# Substitutions in a nanobody against a cofactor biosynthesis domain

The target is a dinitrogenase iron-molybdenum cofactor biosynthesis domain-containing protein from Ruminiclostridium: MGQRVAVASSDGVNIDLHFARASSFYIYDINEDGFEYIENRKQRAANKHDEDGFAGTLKLIEDCRSIIVGQIGMGALSFVNKKGFRVFEAPYSVSEVLKKFVEKNILKEG

The binder is a 115-residue nanobody, which starts as: QVQLVESGGGLVQAGGSLRLSCAASGFTFEFQAMYWYRQAPGKEREWVAAISASGRRTEYADSVKGRFTISRDNAKNTVYLQMNSLKPEDTAVYYCYVRVSRKYWGQGTQVTVSA

Structure prediction before any mutation:
């Protein structure tokens, strides 16, 4: 059984967005056999560094269990973890990071 | 098999320094923020410092700002706490912490600061 993951990316190539300012997420389903692109989700005005802004972003991706971002502040990280999401900070190529998630079965760690 | 093992604690006089290490294994270390907490006798465990996965951002409790430095070496899967200008009130067991699928704690290392 796989898991749905939101990737904070402006272009779908690099994980380049800060969680608090992320206007674009690329959604993937990931399992032990590979990953499948689902869709790109966008939002406006994701430039609020408070809990209302964080909650709005989480609503956009509420069907995801894990979030991969280029950068995240400690306050946002605490908020997102408290809401039950797993967060990974991996400012690299989307394809390279997702390959590693599959190869190392990262979503099953812990 | 997430495992966190702290070391570097000991007895030191006020004004002295210690460097704590936490060796991490069983998870993809470079994707996770890492934390130090401490617990003094008879008190609740309290947050001390945090470091982002890349090591580029750090945060500190007000009581340790300017005296403690958190750092990490992602090639060695290790997080550090450099503790300078130590005070008797810094006496505590220091714990390394990470959130993977759930919360994981190390066994702790005792730091004792004598007057």
């Amino acid at each position: 059984m796989g898991q749905r993951v939101a990737v904070a990316s402006s272009d779908g190539v690099n994980i380049d967005l800060h969680f608090a300012r992320a206007s674009s997420f690329y959604i993937y389903d990931i399992n032990e056999d590979g990953f499948e692109y689902i869709e790109n989700r966008k939002q406006r005005a994701a430039n609020k560094h408070d809990e209302d802004g964080f909650a709005g972003t989480l609503k956009l991706i509420e069907d995801c269990r894990s979030i991969i971002v280029g950068q995240i502040g400690m306050g946002a990280l605490s908020f997102v973890n408290k809401k039950g999401f797993r967060v990974f900070e991996a400012p690299y190529s989307v394809s390279e990071v997702l390959k590693k998630f599959v190869e190392k079965n990262i979503l099953k760690e812990g | 098999q997430v495992q966190l093992v702290e070391s570097g604690g000991g007895l030191v006089q006020a004004g002295g320094s210690l460097r704590l290490s936490c060796a991490a294994s069983g998870f993809t270390f470079e994707f996770q923020a890492m934390y130090w907490y401490r617990q003094a006798p008879g008190k609740e465990r309290e947050w001390v410092a945090a470091i982002s996965a890349s090591g580029r951002r750090t945060e500190y409790a007000d009581s340790v700002k300017g005296r403690f430095t958190i750092s990490r070496d992602n090639a060695k899967n290790t997080v550090y706490l450099q503790m300078n200008s130590l005070k008797p009130e810094d006496t505590a067991v220091y714990y390394c912490y990470v959130r993977v699928s759930r919360k994981y704690w190390g066994q702790g290392t005792q730091v004792t600061v004598s007057a």

The site on the target includes the loop residues Q71 to G73, the helical residues M74, L77 and N81, and a strand from R86 to E89 leading into A90, P91 and Y92. It also takes in K100, F101 and I106 in helices, and E109 and G110 at the chain's end. Both chains are numbered sequentially, without an antibody numbering scheme.

Every structure and outcome here is a computed prediction, and none has been measured in an assay. Each variant is compared with the parent sequence, meaning the best design up to that point. Substitutions always refer to the binder.

## R57Q

Problem: Is the R57Q variant predicted to bind the target more tightly than the parent sequence?

Solution: No, predicted binding is essentially unchanged. In CDR2, R57 touches target Q71, hydrogen-bonds to the I72 backbone and forms a salt bridge with E89. Glutamine keeps only the backbone bond, which suggests that the salt bridge is dispensable. R57 stays.

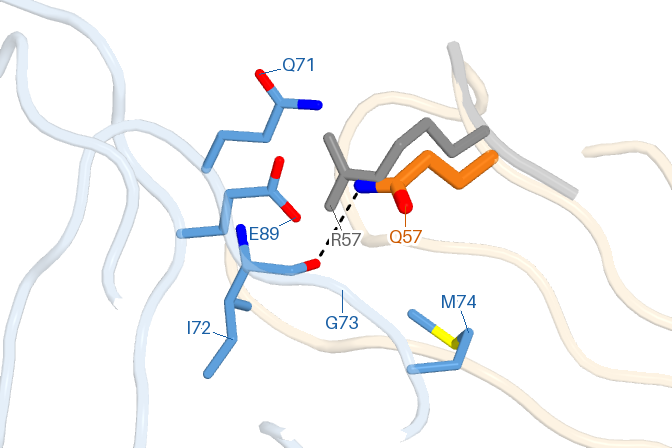
R57Q beside target Q71, I72, G73, M74 and E89, with the old side chain in gray, the new one in orange and target residues in blue. Each close-up shows one of several predicted models, with close polar atoms joined by dashes; the text follows the consensus of the predictions, so the two can differ.

## R56T

Problem: Would you expect R56T to be a favourable change for binding?

Solution: It is predicted to be neutral. Neither arginine nor threonine at this CDR2 position makes a lasting contact with the target, so the lost length and charge apparently matter little. R56 stays.

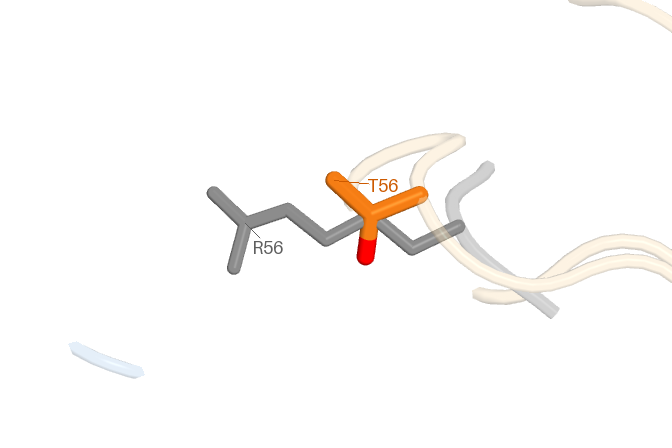
R56T, with no target residue near enough to be drawn.

## R99Y

Problem: Is R99Y likely to reinforce the interaction?

Solution: Yes, the modelled interaction is reinforced. R99 in CDR3 rests against target N81. Tyrosine keeps that contact and adds a hydrogen bond to the N81 backbone, while binder Q32 gains one to the backbone of target V87. A rigid ring with a polar tip may suit this spot better than a flexible charged chain. R99Y enters the parent sequence.

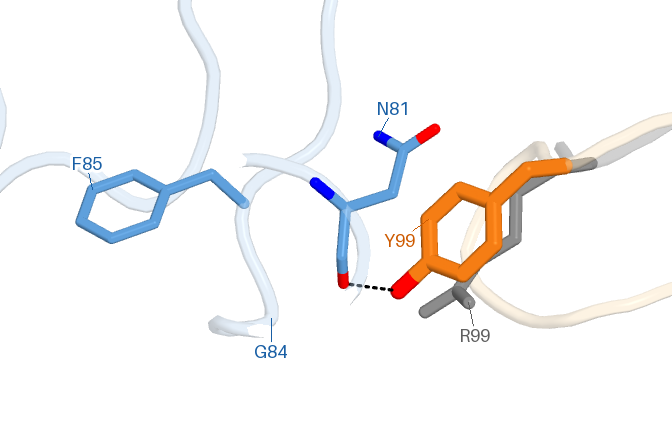
R99Y beside target N81, G84 and F85.

## V100L

Problem: Does V100L do anything to predicted binding?

Solution: Not really. V100 in CDR3 touches target E109 and G110, whereas leucine touches only G110, and binder S101 stops resting against target R86 and G110. These contacts seem to tolerate some rearrangement. V100 is kept.

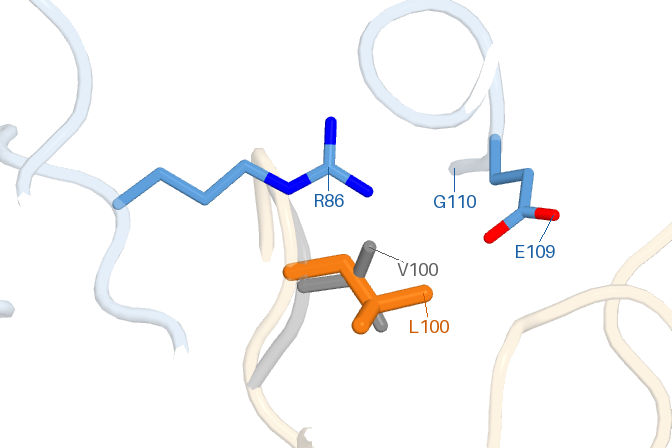
V100L beside target R86, E109 and G110.

## F27R

Problem: Should the F27R variant bind more tightly than the parent sequence?

Solution: No, predicted binding is far weaker. F27 in CDR1 lies against target E109. Arginine touches K104, I106 and E109 and makes hydrogen bonds involving the backbone, but binder T28 shifts from target I106 to E109, and binder Y104 leaves G110. The phenyl ring may help shape CDR1, a role that extra contacts would not replace. F27 stays.

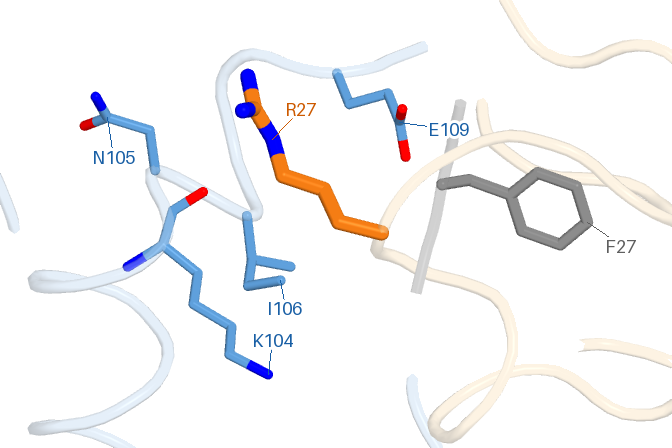
F27R beside target K104, N105, I106 and E109.

## I51F

Problem: Could you say whether I51F favours binding?

Solution: It is predicted to be strongly unfavourable. Neither side chain at this CDR2 position holds a contact with the target. Yet binder F31 and Q32 lose their hydrogen bonds to the backbone of target E89 and V87, and binder S101 leaves R86, although binder S54 now reaches P91. The bulkier ring probably disturbs the nanobody's own packing and moves its loops. I51 stays.

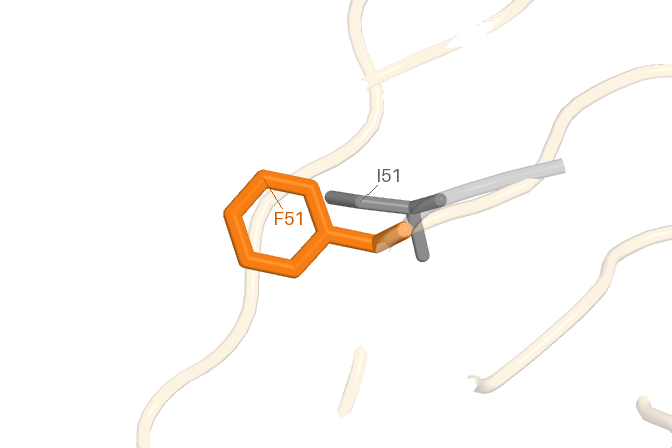
I51F, with no target residue within drawing distance.

## T28W

Problem: Is the interaction likely to be strengthened by T28W?

Solution: No, it is predicted to be badly undermined. T28 in CDR1 sits against target I106 and hydrogen-bonds to E109 through both backbone and side chain. With tryptophan, no reliable arrangement of the complex emerges. The large ring plausibly fails to fit where a small hydroxyl-bearing residue does. T28 is kept.

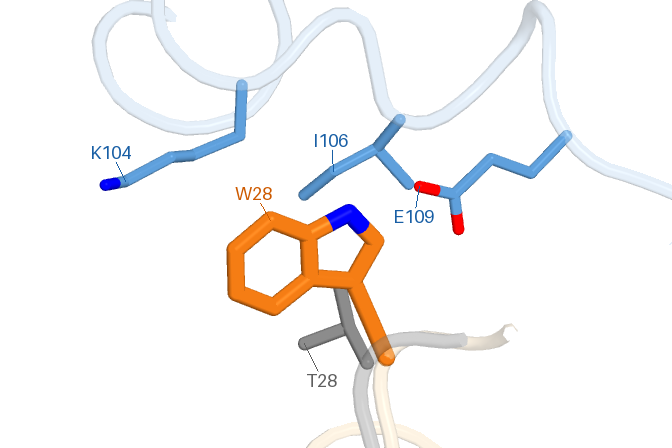
T28W beside target K104, I106 and E109.

## F31P

Problem: Does F31P have any effect on modelled binding?

Solution: Yes, it weakens it greatly. F31 in CDR1 nestles among target F88, A90, Y92, K100, F101 and I106, and its backbone hydrogen-bonds to that of E89. The proline variant cannot be placed on the target with confidence. Proline removes the aromatic ring, lacks a backbone NH and constrains the loop, and any of these could be responsible. F31 stays.

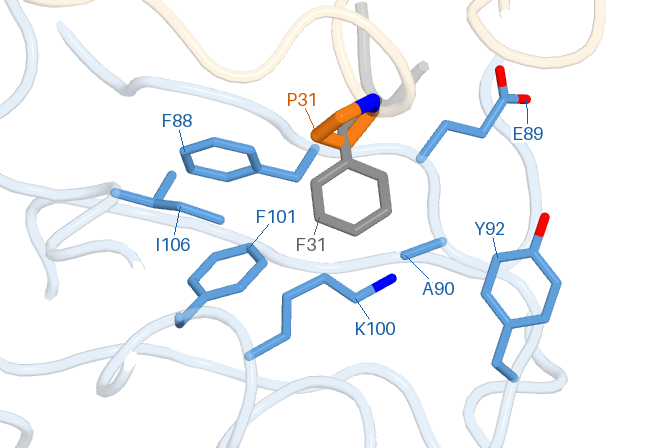
F31P beside target F88, E89, A90, Y92, K100, F101 and I106.

## S54L

Problem: Is the S54L variant expected to hold the target more tightly than the parent sequence?

Solution: Yes, it is predicted to bind more tightly. S54 in CDR2 has no stable target contact, but leucine reaches P91. Covering proline's nonpolar ring with a hydrophobic side chain likely outweighs the loss of binder S101's contact with target R86. S54L joins R99Y in the parent sequence.

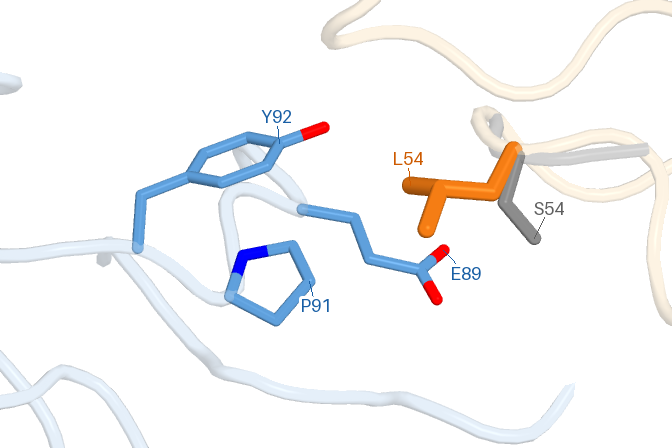
S54L beside target E89, P91 and Y92.

## F31K

Problem: Would F31K be a favourable change?

Solution: No, the prediction is very unfavourable. In the current parent sequence, F31 contacts target F88, A90, F101 and I106 and keeps its backbone bond to E89. Lysine yields no trustworthy binding position. It would bring a charge into a largely hydrophobic pocket while giving up the ring that fills it. F31 is retained.

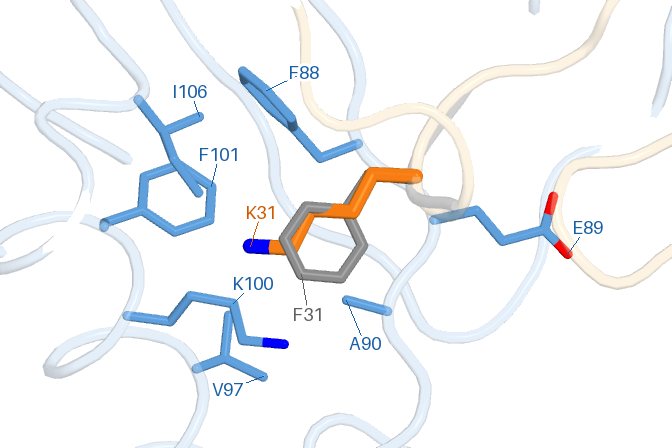
F31K laid onto the earlier design's pose, beside target F88, E89, A90, V97, K100, F101 and I106.

## R57Y

Problem: Is R57Y likely to reinforce the interaction?

Solution: No, the modelled interaction is weakened. Tyrosine touches and hydrogen-bonds to target Q71 but gives up arginine's links to I72 and E89. The backbone of binder A53 gains a bond to E89, while binder Q32 and Y99 lose their hydrogen bonds and Y35 leaves target M74. Since glutamine tolerates losing the salt bridge, the likelier cause is a stiff ring that misses the I72 backbone and shifts the interface. R57 stays.

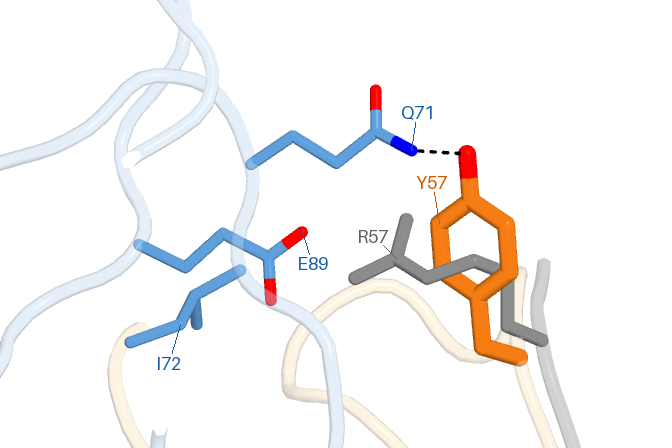
R57Y beside target Q71, I72 and E89.

## S101D

Problem: Does S101D change predicted binding at all?

Solution: Not really, it is neutral. S101 in CDR3 touches target G110 and hydrogen-bonds to its backbone. Aspartate loses that bond and touches both R86 and G110, without forming a salt bridge to the arginine. The exchange appears roughly even, and S101 stays.

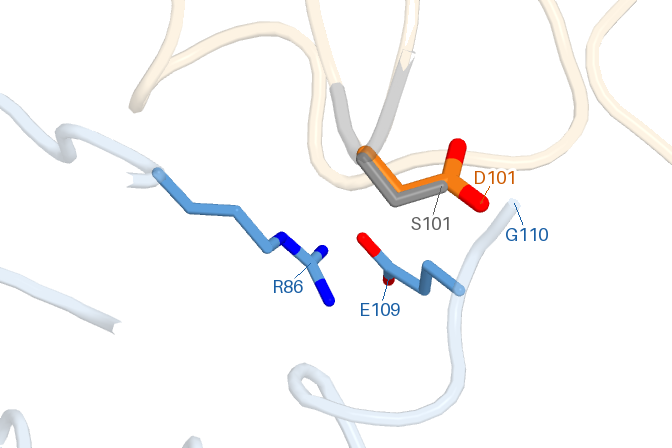
S101D beside target R86, E109 and G110.

## F31N

Problem: Does the F31N variant bind more tightly than the parent sequence in the model?

Solution: No, predicted binding is much weaker. Phenylalanine's seat among target F88, A90, F101 and I106 gives way to an uncertain placement of the whole binder. Asparagine is uncharged and has an ordinary backbone, so the simplest explanation shared with proline and lysine is loss of the large hydrophobic ring. F31 stays.

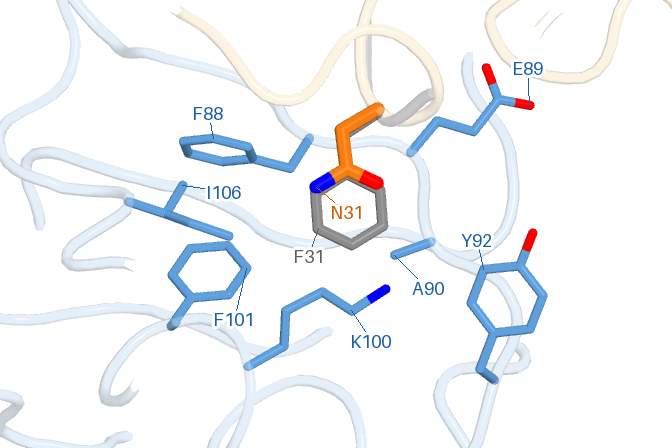
F31N laid onto the earlier design's pose, beside target F88, E89, A90, Y92, K100, F101 and I106.

## V100H

Problem: Can you tell whether V100H is favourable for binding?

Solution: It is predicted to be markedly unfavourable. Valine now touches only target G110, whereas histidine reaches F88 and E109 and hydrogen-bonds to the E109 backbone. Binder Y104 trades its packing against G110 for a hydrogen bond. These contacts do not explain the drop, though the tolerance of leucine hints that an aliphatic group suits the position better than a polar ring. V100 stays.

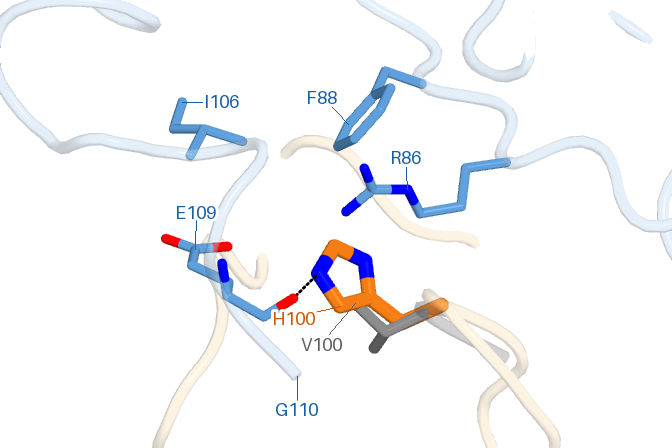
V100H beside target R86, F88, I106, E109 and G110.

## T28R

Problem: Is T28R likely to strengthen the interaction?

Solution: No, the prediction is for a much weaker one. Arginine keeps the contact with target I106 and the backbone bond to E109, but loses threonine's side-chain bond and puts positive charge near K100. Binder Y104 gains a bond to G110, while R57 loses its bonds to I72 and E89. Repulsion may contribute, but the tryptophan result suggests that bulk and the missing hydroxyl also matter. T28 stays.

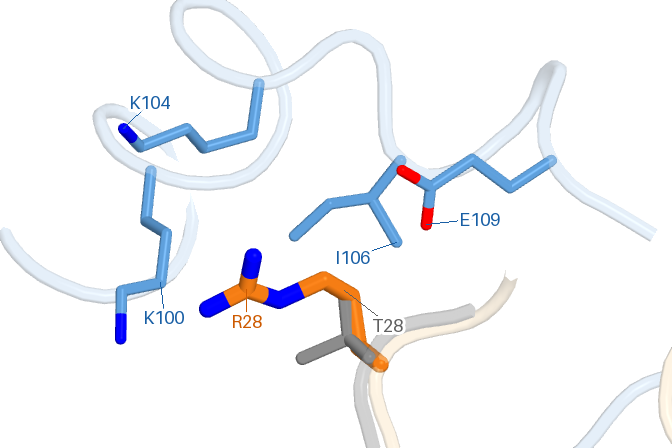
T28R beside target K100, K104, I106 and E109.

## S52K

Problem: Does S52K make any difference to predicted binding?

Solution: Yes, it weakens it severely. S52 in CDR2 only grazes target M74 and E89, and the lysine variant finds no dependable pose. Although E89 offers an opposite charge, there is probably too little room for a long side chain. S52 is kept.

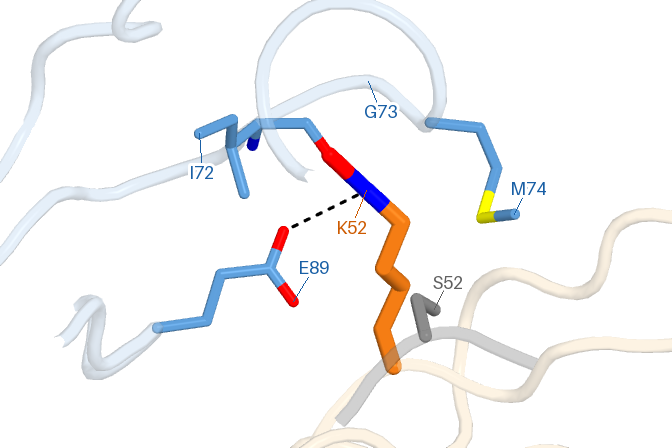
S52K beside target I72, G73, M74 and E89.

## A33W

Problem: Should the A33W variant bind more tightly than the parent sequence?

Solution: Yes, predicted binding is tighter. A33 in CDR1 touches only target M74. Tryptophan spreads across I72, G73, M74 and L77, with hydrogen bonds to E89 and the I72 backbone, while binder R57 gives up its own bond to I72. Binder F31 also gains contact with Y92, framework W47 with M74, and the A53 backbone with E89. The indole seems to fill space that alanine leaves empty, offering both a nonpolar face and a hydrogen-bond donor. A33W is carried into the parent sequence.

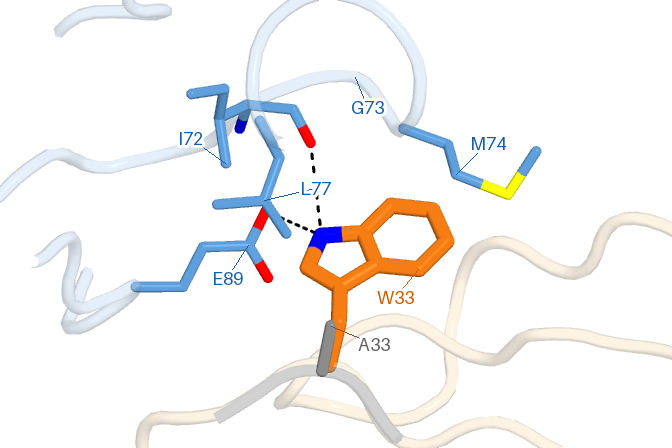
A33W beside target I72, G73, M74, L77 and E89.

## W33D

Problem: Would you call W33D a favourable change?

Solution: No, it is predicted to be highly unfavourable. Of tryptophan's contacts, aspartate keeps only target L77, and it places negative charge near E89. Binder A53 loses its bond to E89, and V100 its contact with E109. Lost packing and repulsion probably act together. W33 stays.

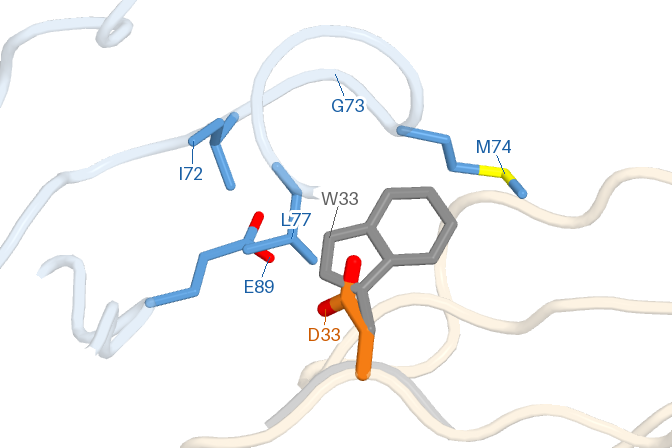
W33D beside target I72, G73, M74, L77 and E89.

## L54V

Problem: Is the interaction likely to be reinforced by L54V?

Solution: No, the prediction leaves it about as it is. Valine meets target P91 just as leucine does, and binder V100 picks up a contact with G110. A smaller hydrophobic group apparently serves as well here. L54 stays.

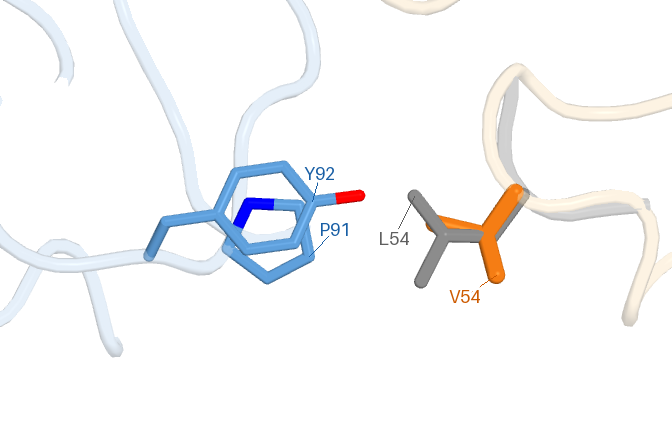
L54V beside target P91 and Y92.

## What this target wants from a binder

The best design carries A33W+S54L+R99Y. Its modelled interface is confident, and it is predicted to bind far better than the starting nanobody: QVQLVESGGGLVQAGGSLRLSCAASGFTFEFQWMYWYRQAPGKEREWVAAISALGRRTEYADSVKGRFTISRDNAKNTVYLQMNSLKPEDTAVYYCYVYVSRKYWGQGTQVTVSA

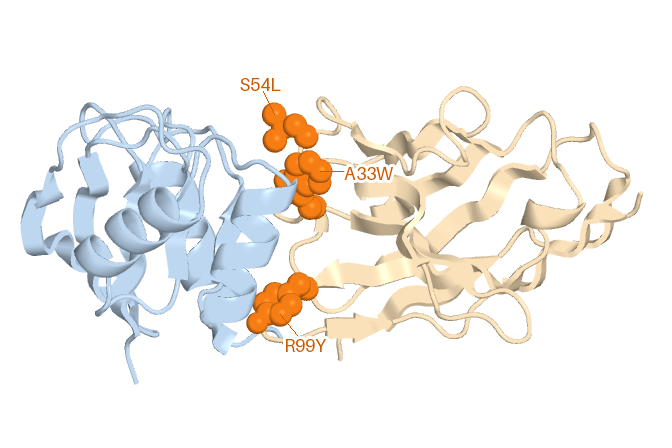
The final complex, with the target in pale blue, the binder in pale orange and the side chains that differ from the start as orange spheres.

The predictions favour an interface built around CDR1. Binder F31 fills the pocket formed by target F88, A90, Y92, K100, F101 and I106, and W33 covers the surface from I72 to L77. Both positions appear to need a large aromatic side chain. Nearby, the small, polar T28 engages target I106 and E109, and F27 is preferred to arginine. Binder E30 pairs with target K100, although no variant tests it.

Beyond CDR1, the predictions favour leucine or valine at binder position 54, against target P91, and tyrosine at 99, against N81. Position 100 accepts valine or leucine, and the substitutions tried at 56 and 101 make little difference. Before W33 is introduced, position 57 accepts glutamine but not tyrosine.

They argue against proline or polar residues at 31, bulk at 28, 51 or 52, and histidine at 100. They also disfavour like charges at close range, such as arginine at 28 near target K100 or aspartate at 33 near E89. A new contact appears to help only when the side chain suits its surroundings and leaves the CDR1 anchors in place.